How does a small protein grip a surface that is partly polar and partly greasy? The site on this fibronectin type-III domain-containing protein, from Euteleosteomorpha, combines strands rich in serine and threonine, scattered glutamates, and loops lined with leucine and proline. A binder has to cover the hydrophobic parts while satisfying the polar groups it buries.

The target sequence: MDPPKEMTVSYATEDSVTISWLRPFAPFDYYKMSCQSARGPVDSVVIDNNVTNYTLSSLHSATEYEINLNAVRGSQESKSITTSVFTGLTSDPLLSFLTPYDPVLPQL

The starting design, an 81-residue minibinder: SMIIRFRIKGLTIEMTISPADKERYQFVAEVRDENGNFLKRFNFFPKRKYVKSEEEIREAAERFAEIAADRVAAILAALSQ

Computed backbone of the complex, before any changes:
């Protein structure tokens, strides 16, 4: 069972992130998206199999989030694809005091 | 789009800068090790009002590249323990 394809971050604001991807080739029932930061995981979201775009909201500003997405069919799950995004800064990004670092579990 | 490469802490960061929309840019950092193996990708969406000139774009790219490199270096250090 193949994963979603070409996941990208299409936009982020101070409190939201929009993710876009391409549908897997194999049949599946739904997507599962997870999001985590140093403050801990956010609950997984079940996403309808007929969309290829989703916006995570109510996020902390200037924070690194790791986004994972996979497809689910019954008890089977595809591999996850992953990307990282920083939510927007409320101030000038050239200011040296801005450190959006939160500890995140080691993962490459 | 503009592409800028950095070498920080033994890592190669390829920064791709493109318009996201009228309000923001998209900066994508792709981090690779010394052998060219892909390690991690980061996305930043700074407001255009804070990054107005080519000089400011390059400065923001350097700042984002430093953040990405520091994050990957920390992950690698943790994995070596």
């Amino acid at each position: 069972m193949d994963p979603p394809k070409e996941m990208t971050v299409s936009y982020a604001t101070e409190d939201s992130v929009t993710i876009s991807w391409l549908r897997p080739f194999a049949p599946f029932d739904y997507y599962k998206m997870s999001c985590q930061s140093a403050r801990g995981p956010v609950d997984s979201v079940v996403i309808d199999n007929n969309v290829t775009n989703y916006t995570l909201s109510s996020l902390h500003s200037a924070t690194e989030y790791e986004i994972n997405l996979n497809a689910v069919r019954g008890s089977q799950e595809s591999k996850s694809i992953t990307t990282s995004v920083f939510t927007g800064l409320t101030s000038d990004p050239l200011l040296s005091f801005l450190t959006p670092y939160d500890p995140v579990l080691p993962q490459l | 789009s503009m592409i800028i490469r950095f070498r920080i802490k033994g890592l190669t960061i390829e920064m791709t800068i493109s318009p996201a929309d009228k309000e923001r840019y998209q900066f994508v950092a792709e981090v690779r090790d010394e052998n060219g193996n892909f390690l991690k990708r980061f996305n930043f969406f700074p407001k255009r009002k804070y990054v107005k000139s080519e000089e400011e774009i390059r400065e923001a790219a350097e700042r984002f590249a430093e953040i990405a490199a520091d994050r990957v270096a920390a992950i690698l250090a943790a994995l070596s323990q």

All structures and binding outcomes here are computed, not measured. Every substitution is in the binder, and each design is built from and compared with the current lead, which is the starting design until something beats it.

Is D21L/F44L bad news for binding? Prediction: yes, binding suffers. In the lead, D21 on strand 2 hydrogen-bonds to target Y11, and F44 on strand 4 rests against target F86. Leucine offers neither that hydrogen bond nor an aromatic ring. The variant cannot be placed reliably on the target, and either loss could be responsible.

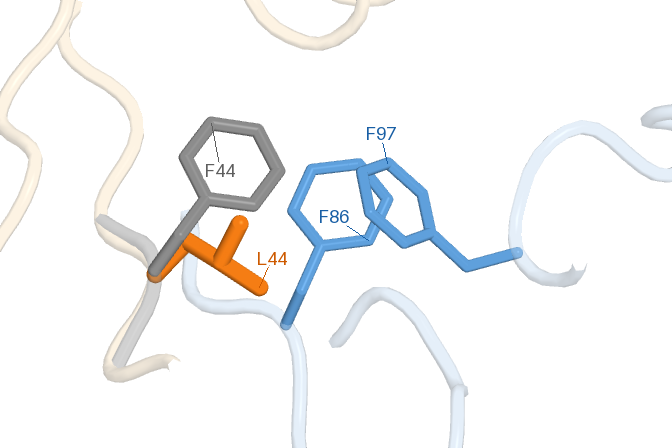
F44L near target F86 and F97, with the old side chain in gray, the new one in orange and target residues in blue. In every panel, a dashed line is a polar contact in that particular model; the description keeps to bonds found in a majority of the models.

Would R24A/R41K/F44W/F45V outcompete the current lead? Prediction: no, it would plausibly lose by a wide margin. R24 loses the side chain that reaches target Y11 and E14. F45, in the loop after strand 4, normally spreads across target V9, S10, Y11, A12 and V85, and valine is probably too short to do so. No dependable complex emerges to separate these effects from the strand 4 changes.

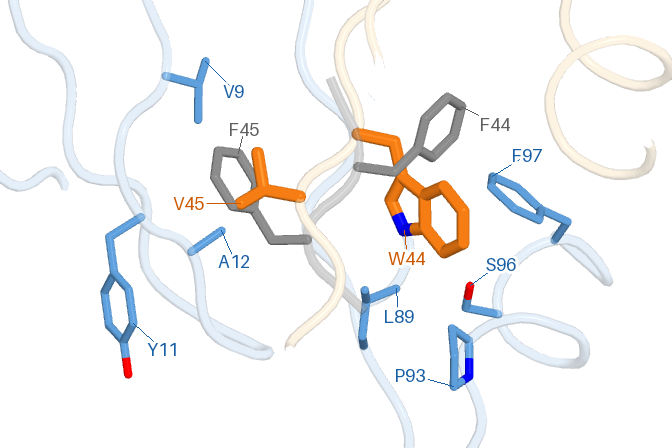
F45V and F44W with target V9, Y11, A12, P93 and F97.

Suppose F44L/E56N were introduced. What would happen to binding? Prediction: it would probably weaken sharply. E56, on the helix, has no steady target contact, so suspicion falls on the loss of F44's ring beside target F86. The binding geometry is unresolved, however, so this is an inference.

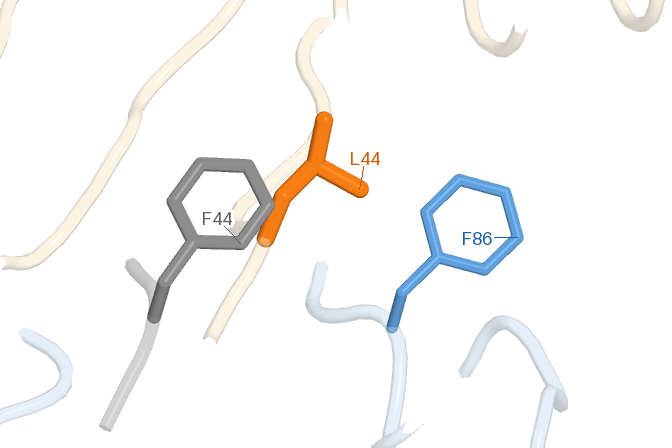
F44L beside target F86.

Would swapping in R5P/T16I/E23D/A68P be an upgrade? Prediction: no, a major downgrade. Only E23 grazes the target, at Y11, so the lead's contacts explain little. Prolines in strand 1 and the helix remove backbone hydrogen-bond donors and may disrupt the fold.

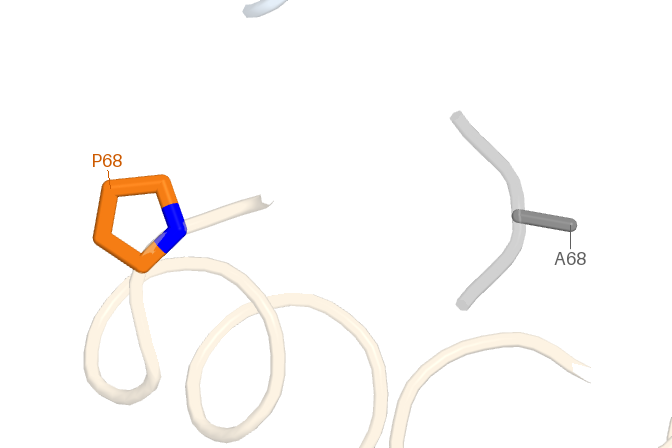
A68P overlaid on the lead's pose, with no target residue close enough to draw.

Does F42Y/F44L/R63K/I67L cost us anything? Prediction: yes, much of the binding is lost. F42, F44 and I67 all meet target F86 in the lead, so these modest changes converge on one aromatic ring. The variant has no trustworthy placement, and F44L is again a suspect.

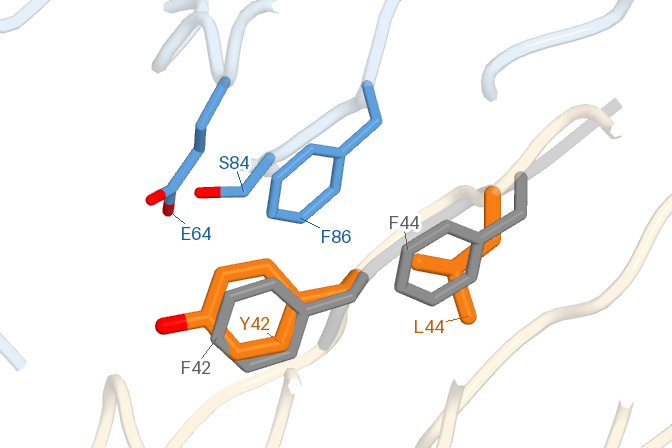
F42Y and F44L overlaid on the lead's pose, with target E64, S84 and F86.

Is R32Y/F44L bad news? Prediction: yes, binding suffers badly. R32 on strand 3 makes no lasting contact with the target. Although F44L has not been tested alone, its poor showing with different partners suggests that leucine cannot replace the ring against target F86.

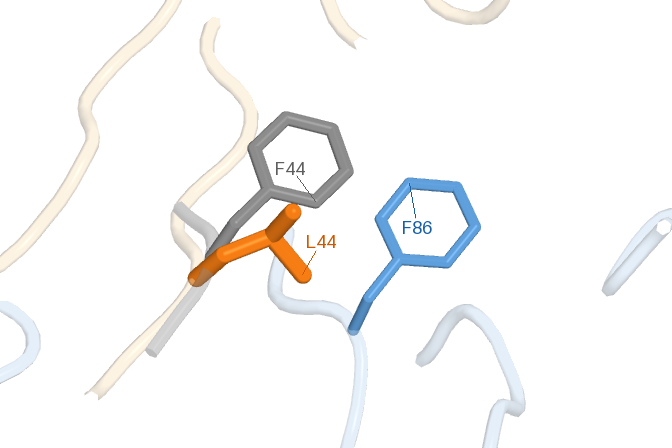
F44L overlaid on the lead's pose, next to target F86.

Would E56D/F64Y beat the current lead? Prediction: plausibly not; they look evenly matched. Helix position 56 stays clear of the target, and Y64 brushes target P93 just as F64 does. Both substitutions preserve the basic chemistry, and although some contacts shift elsewhere, neither is kept.

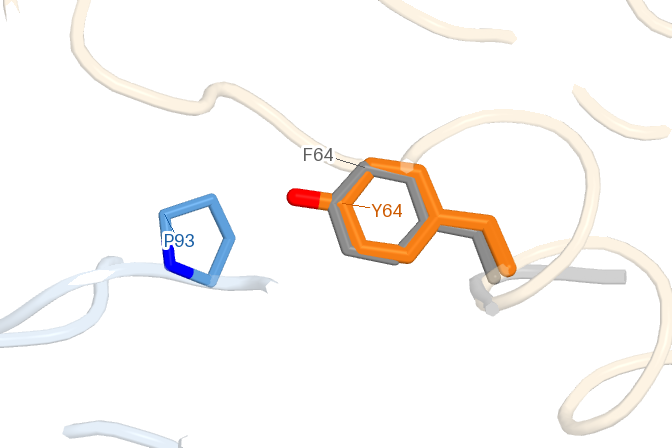
F64Y near target P93.

What would happen with F45H/L79F? Prediction: binding would probably fall steeply. Histidine puts a smaller, more polar ring where F45 covers target V9 through A12, while L79F adds bulk at the helix's contact with target P106. With no credible complex to inspect, either could be the cause.

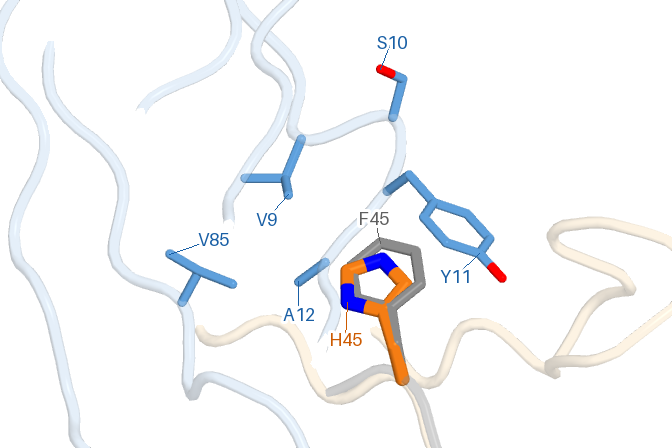
F45H overlaid on the lead's pose, with target V9, S10, Y11, A12 and V85.

Suppose someone swapped in L39M/F45Y. Is that an upgrade? Prediction: no, a large downgrade. L39 on strand 4 only skims target L108, making F45Y the likelier cause. Its added hydroxyl may lack room or a partner in the patch F45 occupies, though the variant's placement is too uncertain to tell.

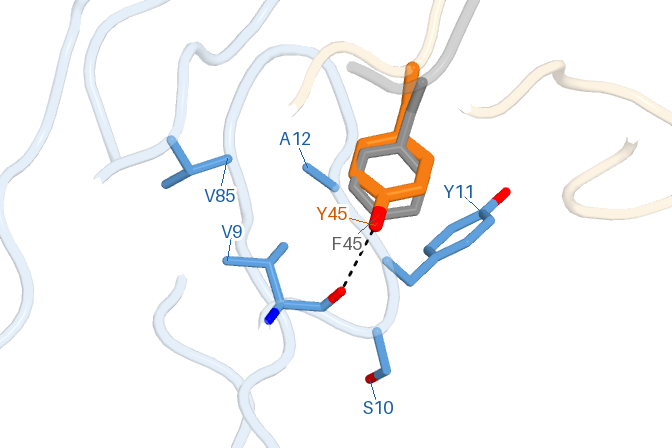
F45Y against target V9, S10, Y11, A12 and V85.

Does E23R/Y50E/V51S/R63K carry a cost? Prediction: no, binding holds about level. Loop position 50 gives up its contacts with target S91, D92 and P93, and position 51 drifts away, while K63 on the helix settles against target F97 and L98. R23 remains marginal. The loop contacts seem dispensable or compensated for, and the lead stands.

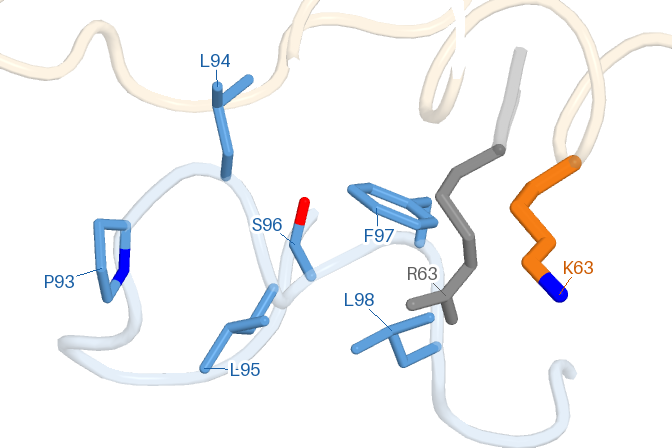
R63K beside the target loop from P93 to L98.

Is N43G/R63K bad news for binding? Prediction: yes, very. N43 on strand 4 pairs its backbone with target S84 and F86, while its side chain touches target V9 and V85 and hydrogen-bonds to target T83. Since K63 was just tolerated, glycine is the probable culprit: it removes that side chain and may loosen the strand.

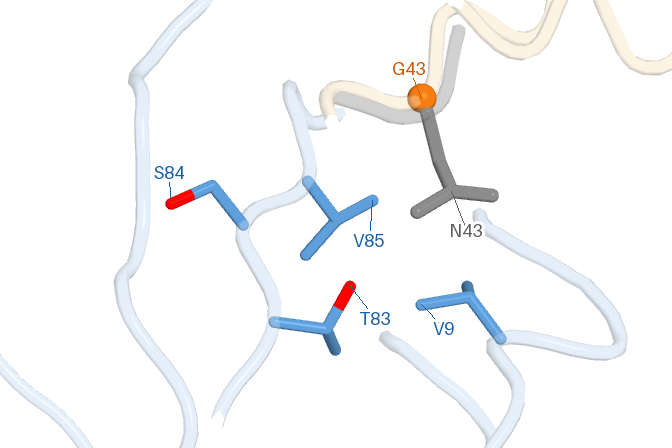
N43G overlaid on the lead's pose, with target V9, T83, S84 and V85.

Would F45W/V51A/E56R/I75V outcompete the current lead? Prediction: no, it would plausibly fall far behind. Tryptophan may be too large for F45's site, and I75V shortens a helix side chain that meets target P106 and L108. No convincing arrangement is found, so blame remains shared.

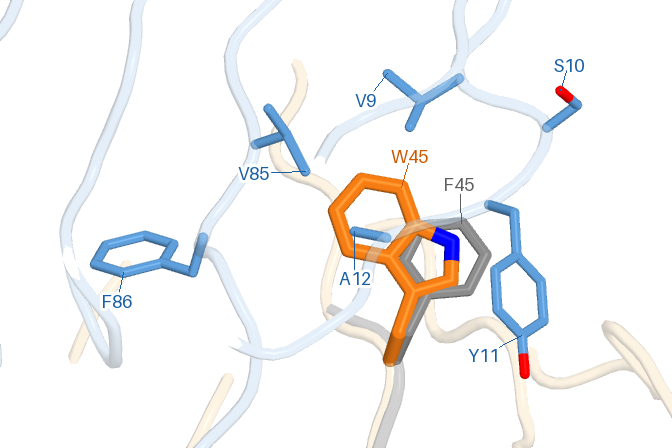
F45W overlaid on the lead's pose, with target V9 through A12, V85 and F86.

Suppose R63K/L79V were introduced. How would binding respond? Prediction: probably little change at all. K63 gains contact with target F97, while the shorter V79 lets go of target P106. These peripheral changes may be minor or may cancel, and neither is carried forward.

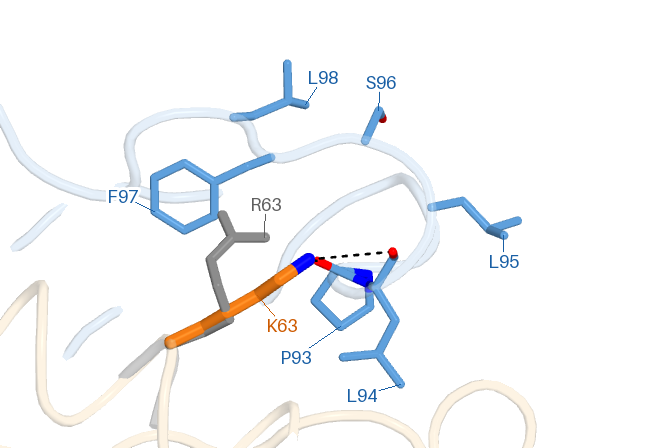
R63K with target P93 through L98, including F97.

Would E23M/R41P/F42L/F45W be an upgrade? Prediction: no, a severe downgrade. R41 makes a backbone hydrogen bond with target S84, and proline could distort that strand pairing. The design also removes F42's ring from target F86 and enlarges F45, leaving several possible explanations and no reliable complex.

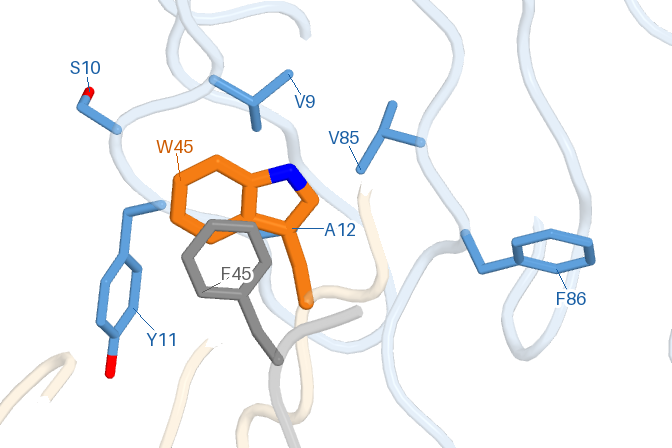
F45W superimposed on the lead's pose, near target V9 through A12, V85 and F86.

Does N43Y/A68M cost us anything? Prediction: no, it gains a great deal of binding, and becomes the current lead. Y43 gives up asparagine's side-chain hydrogen bonds but keeps the backbone pairing with target S84 and F86, and its ring lies over target T8, V9 and V85. On the helix, M68 reaches target F86, which alanine does not. More buried hydrophobic surface on both sides of the paired strands probably explains the gain, though neither substitution can claim it alone.

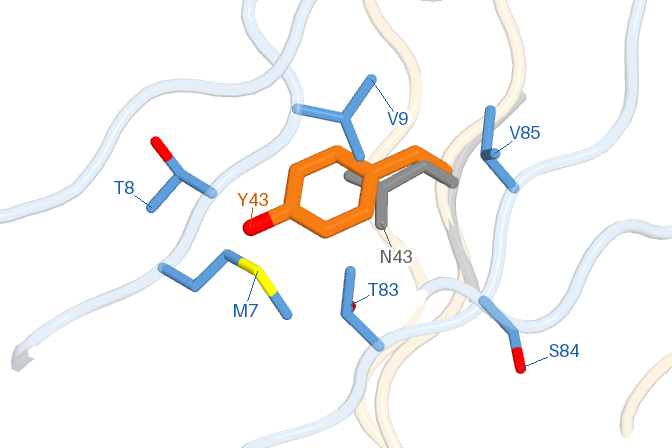
N43Y among target M7, T8, V9, T83, S84 and V85.

Is I13V/F42Y/R63E/E66R bad news? Prediction: no, good news: binding rises, and this becomes the current lead. Y42 keeps contact with target S84 and F86 and adds target E64, a plausible neighbor for its hydroxyl. Binder E63 meets target L95 where R63 met target L94, while binder V13 and R66 stay out of the interface. The credit cannot be divided, but F42Y was evidently not enough by itself to explain the earlier setback alongside F44L.

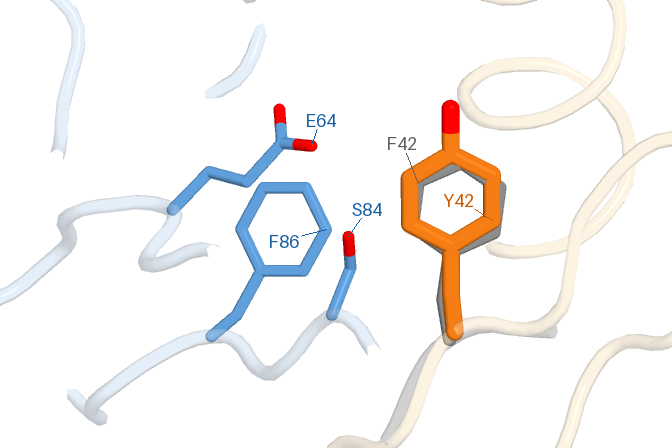
F42Y with target E64, S84 and F86.

Would F45Y/K47S/V51M/M68W outcompete the current lead? Prediction: no, it would plausibly lose heavily. Besides revisiting F45Y, it removes K47's salt bridge to target E14 and puts a bulky ring where M68 fits against target F86. Any of these could underlie its ill-defined placement.

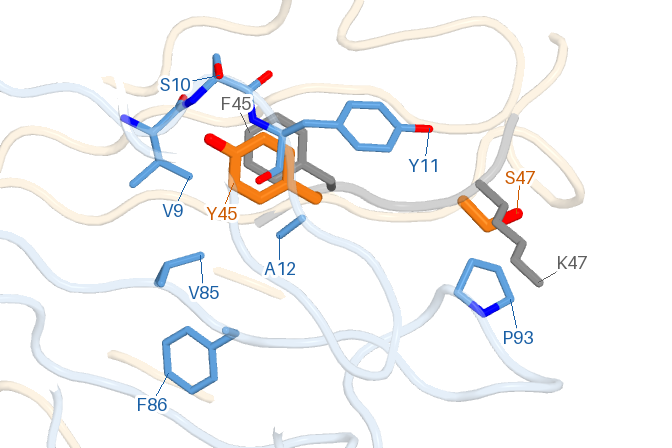
F45Y and K47S overlaid on the lead's pose, with target V9 through A12, V85, F86 and P93.

What would F45M/Y50Q do to binding? Prediction: it would probably weaken considerably. M45 still touches target V9 through A12, and Q50 meets target L94 instead of P93, but K47's salt bridge to target E14 and A20's contact with target Y11 disappear. Position 50 has tolerated a polar residue before, which suggests that flexible methionine reaches the right neighbors without matching phenylalanine's fit.

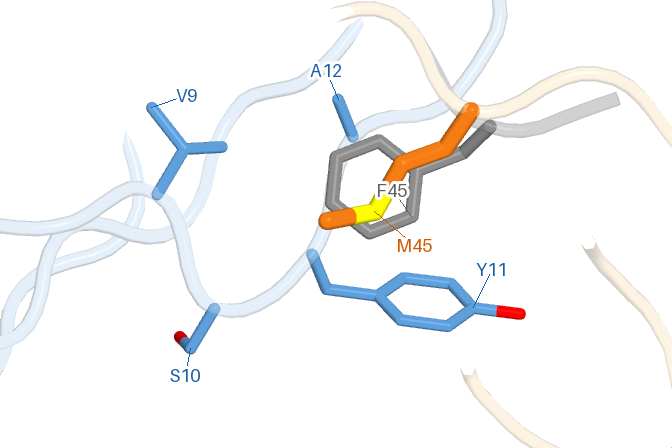
F45M against target V9, S10, Y11 and A12.

Suppose someone swapped in R41S/I67A. Would that be an upgrade? Prediction: yes, an upgrade, and both are kept. Where R41 only grazes the target strand, S41 hydrogen-bonds to target T83 through side chain and backbone, and restores the backbone pairing with target S84. A67 draws back from target L98, while binder A74 and A78 now meet target P103 and P106. Serine may tighten the strand pairing and alanine may let the helix settle, but their effects are not separated.

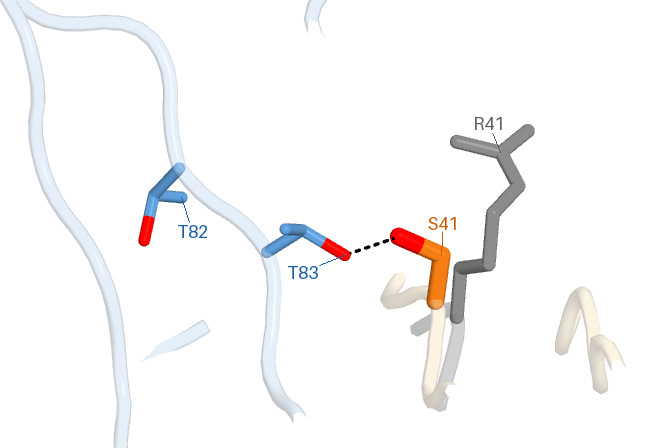
R41S next to target T82 and T83.

That design is the best overall, carrying I13V/R41S/F42Y/N43Y/R63E/E66R/I67A/A68M. It is predicted to bind far better than the starting design, with a confidently modelled interface.

Its sequence: SMIIRFRIKGLTVEMTISPADKERYQFVAEVRDENGNFLKSYYFFPKRKYVKSEEEIREAAEEFARAMADRVAAILAALSQ

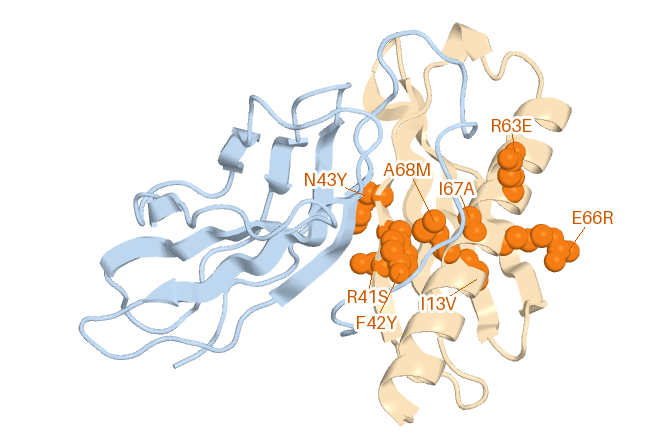
The final complex, with the target in pale blue, the binder in pale orange and side chains that differ from the start as orange spheres.

So what does this target want? The predictions favor a binder strand that pairs with target S84 and F86, with a small hydrogen-bonding residue at 41 and tyrosines at 42 and 43. They favor phenylalanine at 45 over target V9 through A12, and at 44, which finally rests against target L94, L95 and F97. Every design replacing either ring fared worse, though always with other substitutions present.

On the helix, the favored arrangement has methionine at 68 against target F86 and L98, a small residue at 67, and hydrophobic side chains at 75 and 79 along target P106 to L108. Salt bridges frame this core: binder R24 and K47 with target E14, binder K40 with target E66, and binder R71 with target E64. Positions 50, 51, 63 and 79 appear more forgiving. The predictions argue against glycine at 43, proline within the strands or helix, and even seemingly conservative replacements for F44 and F45.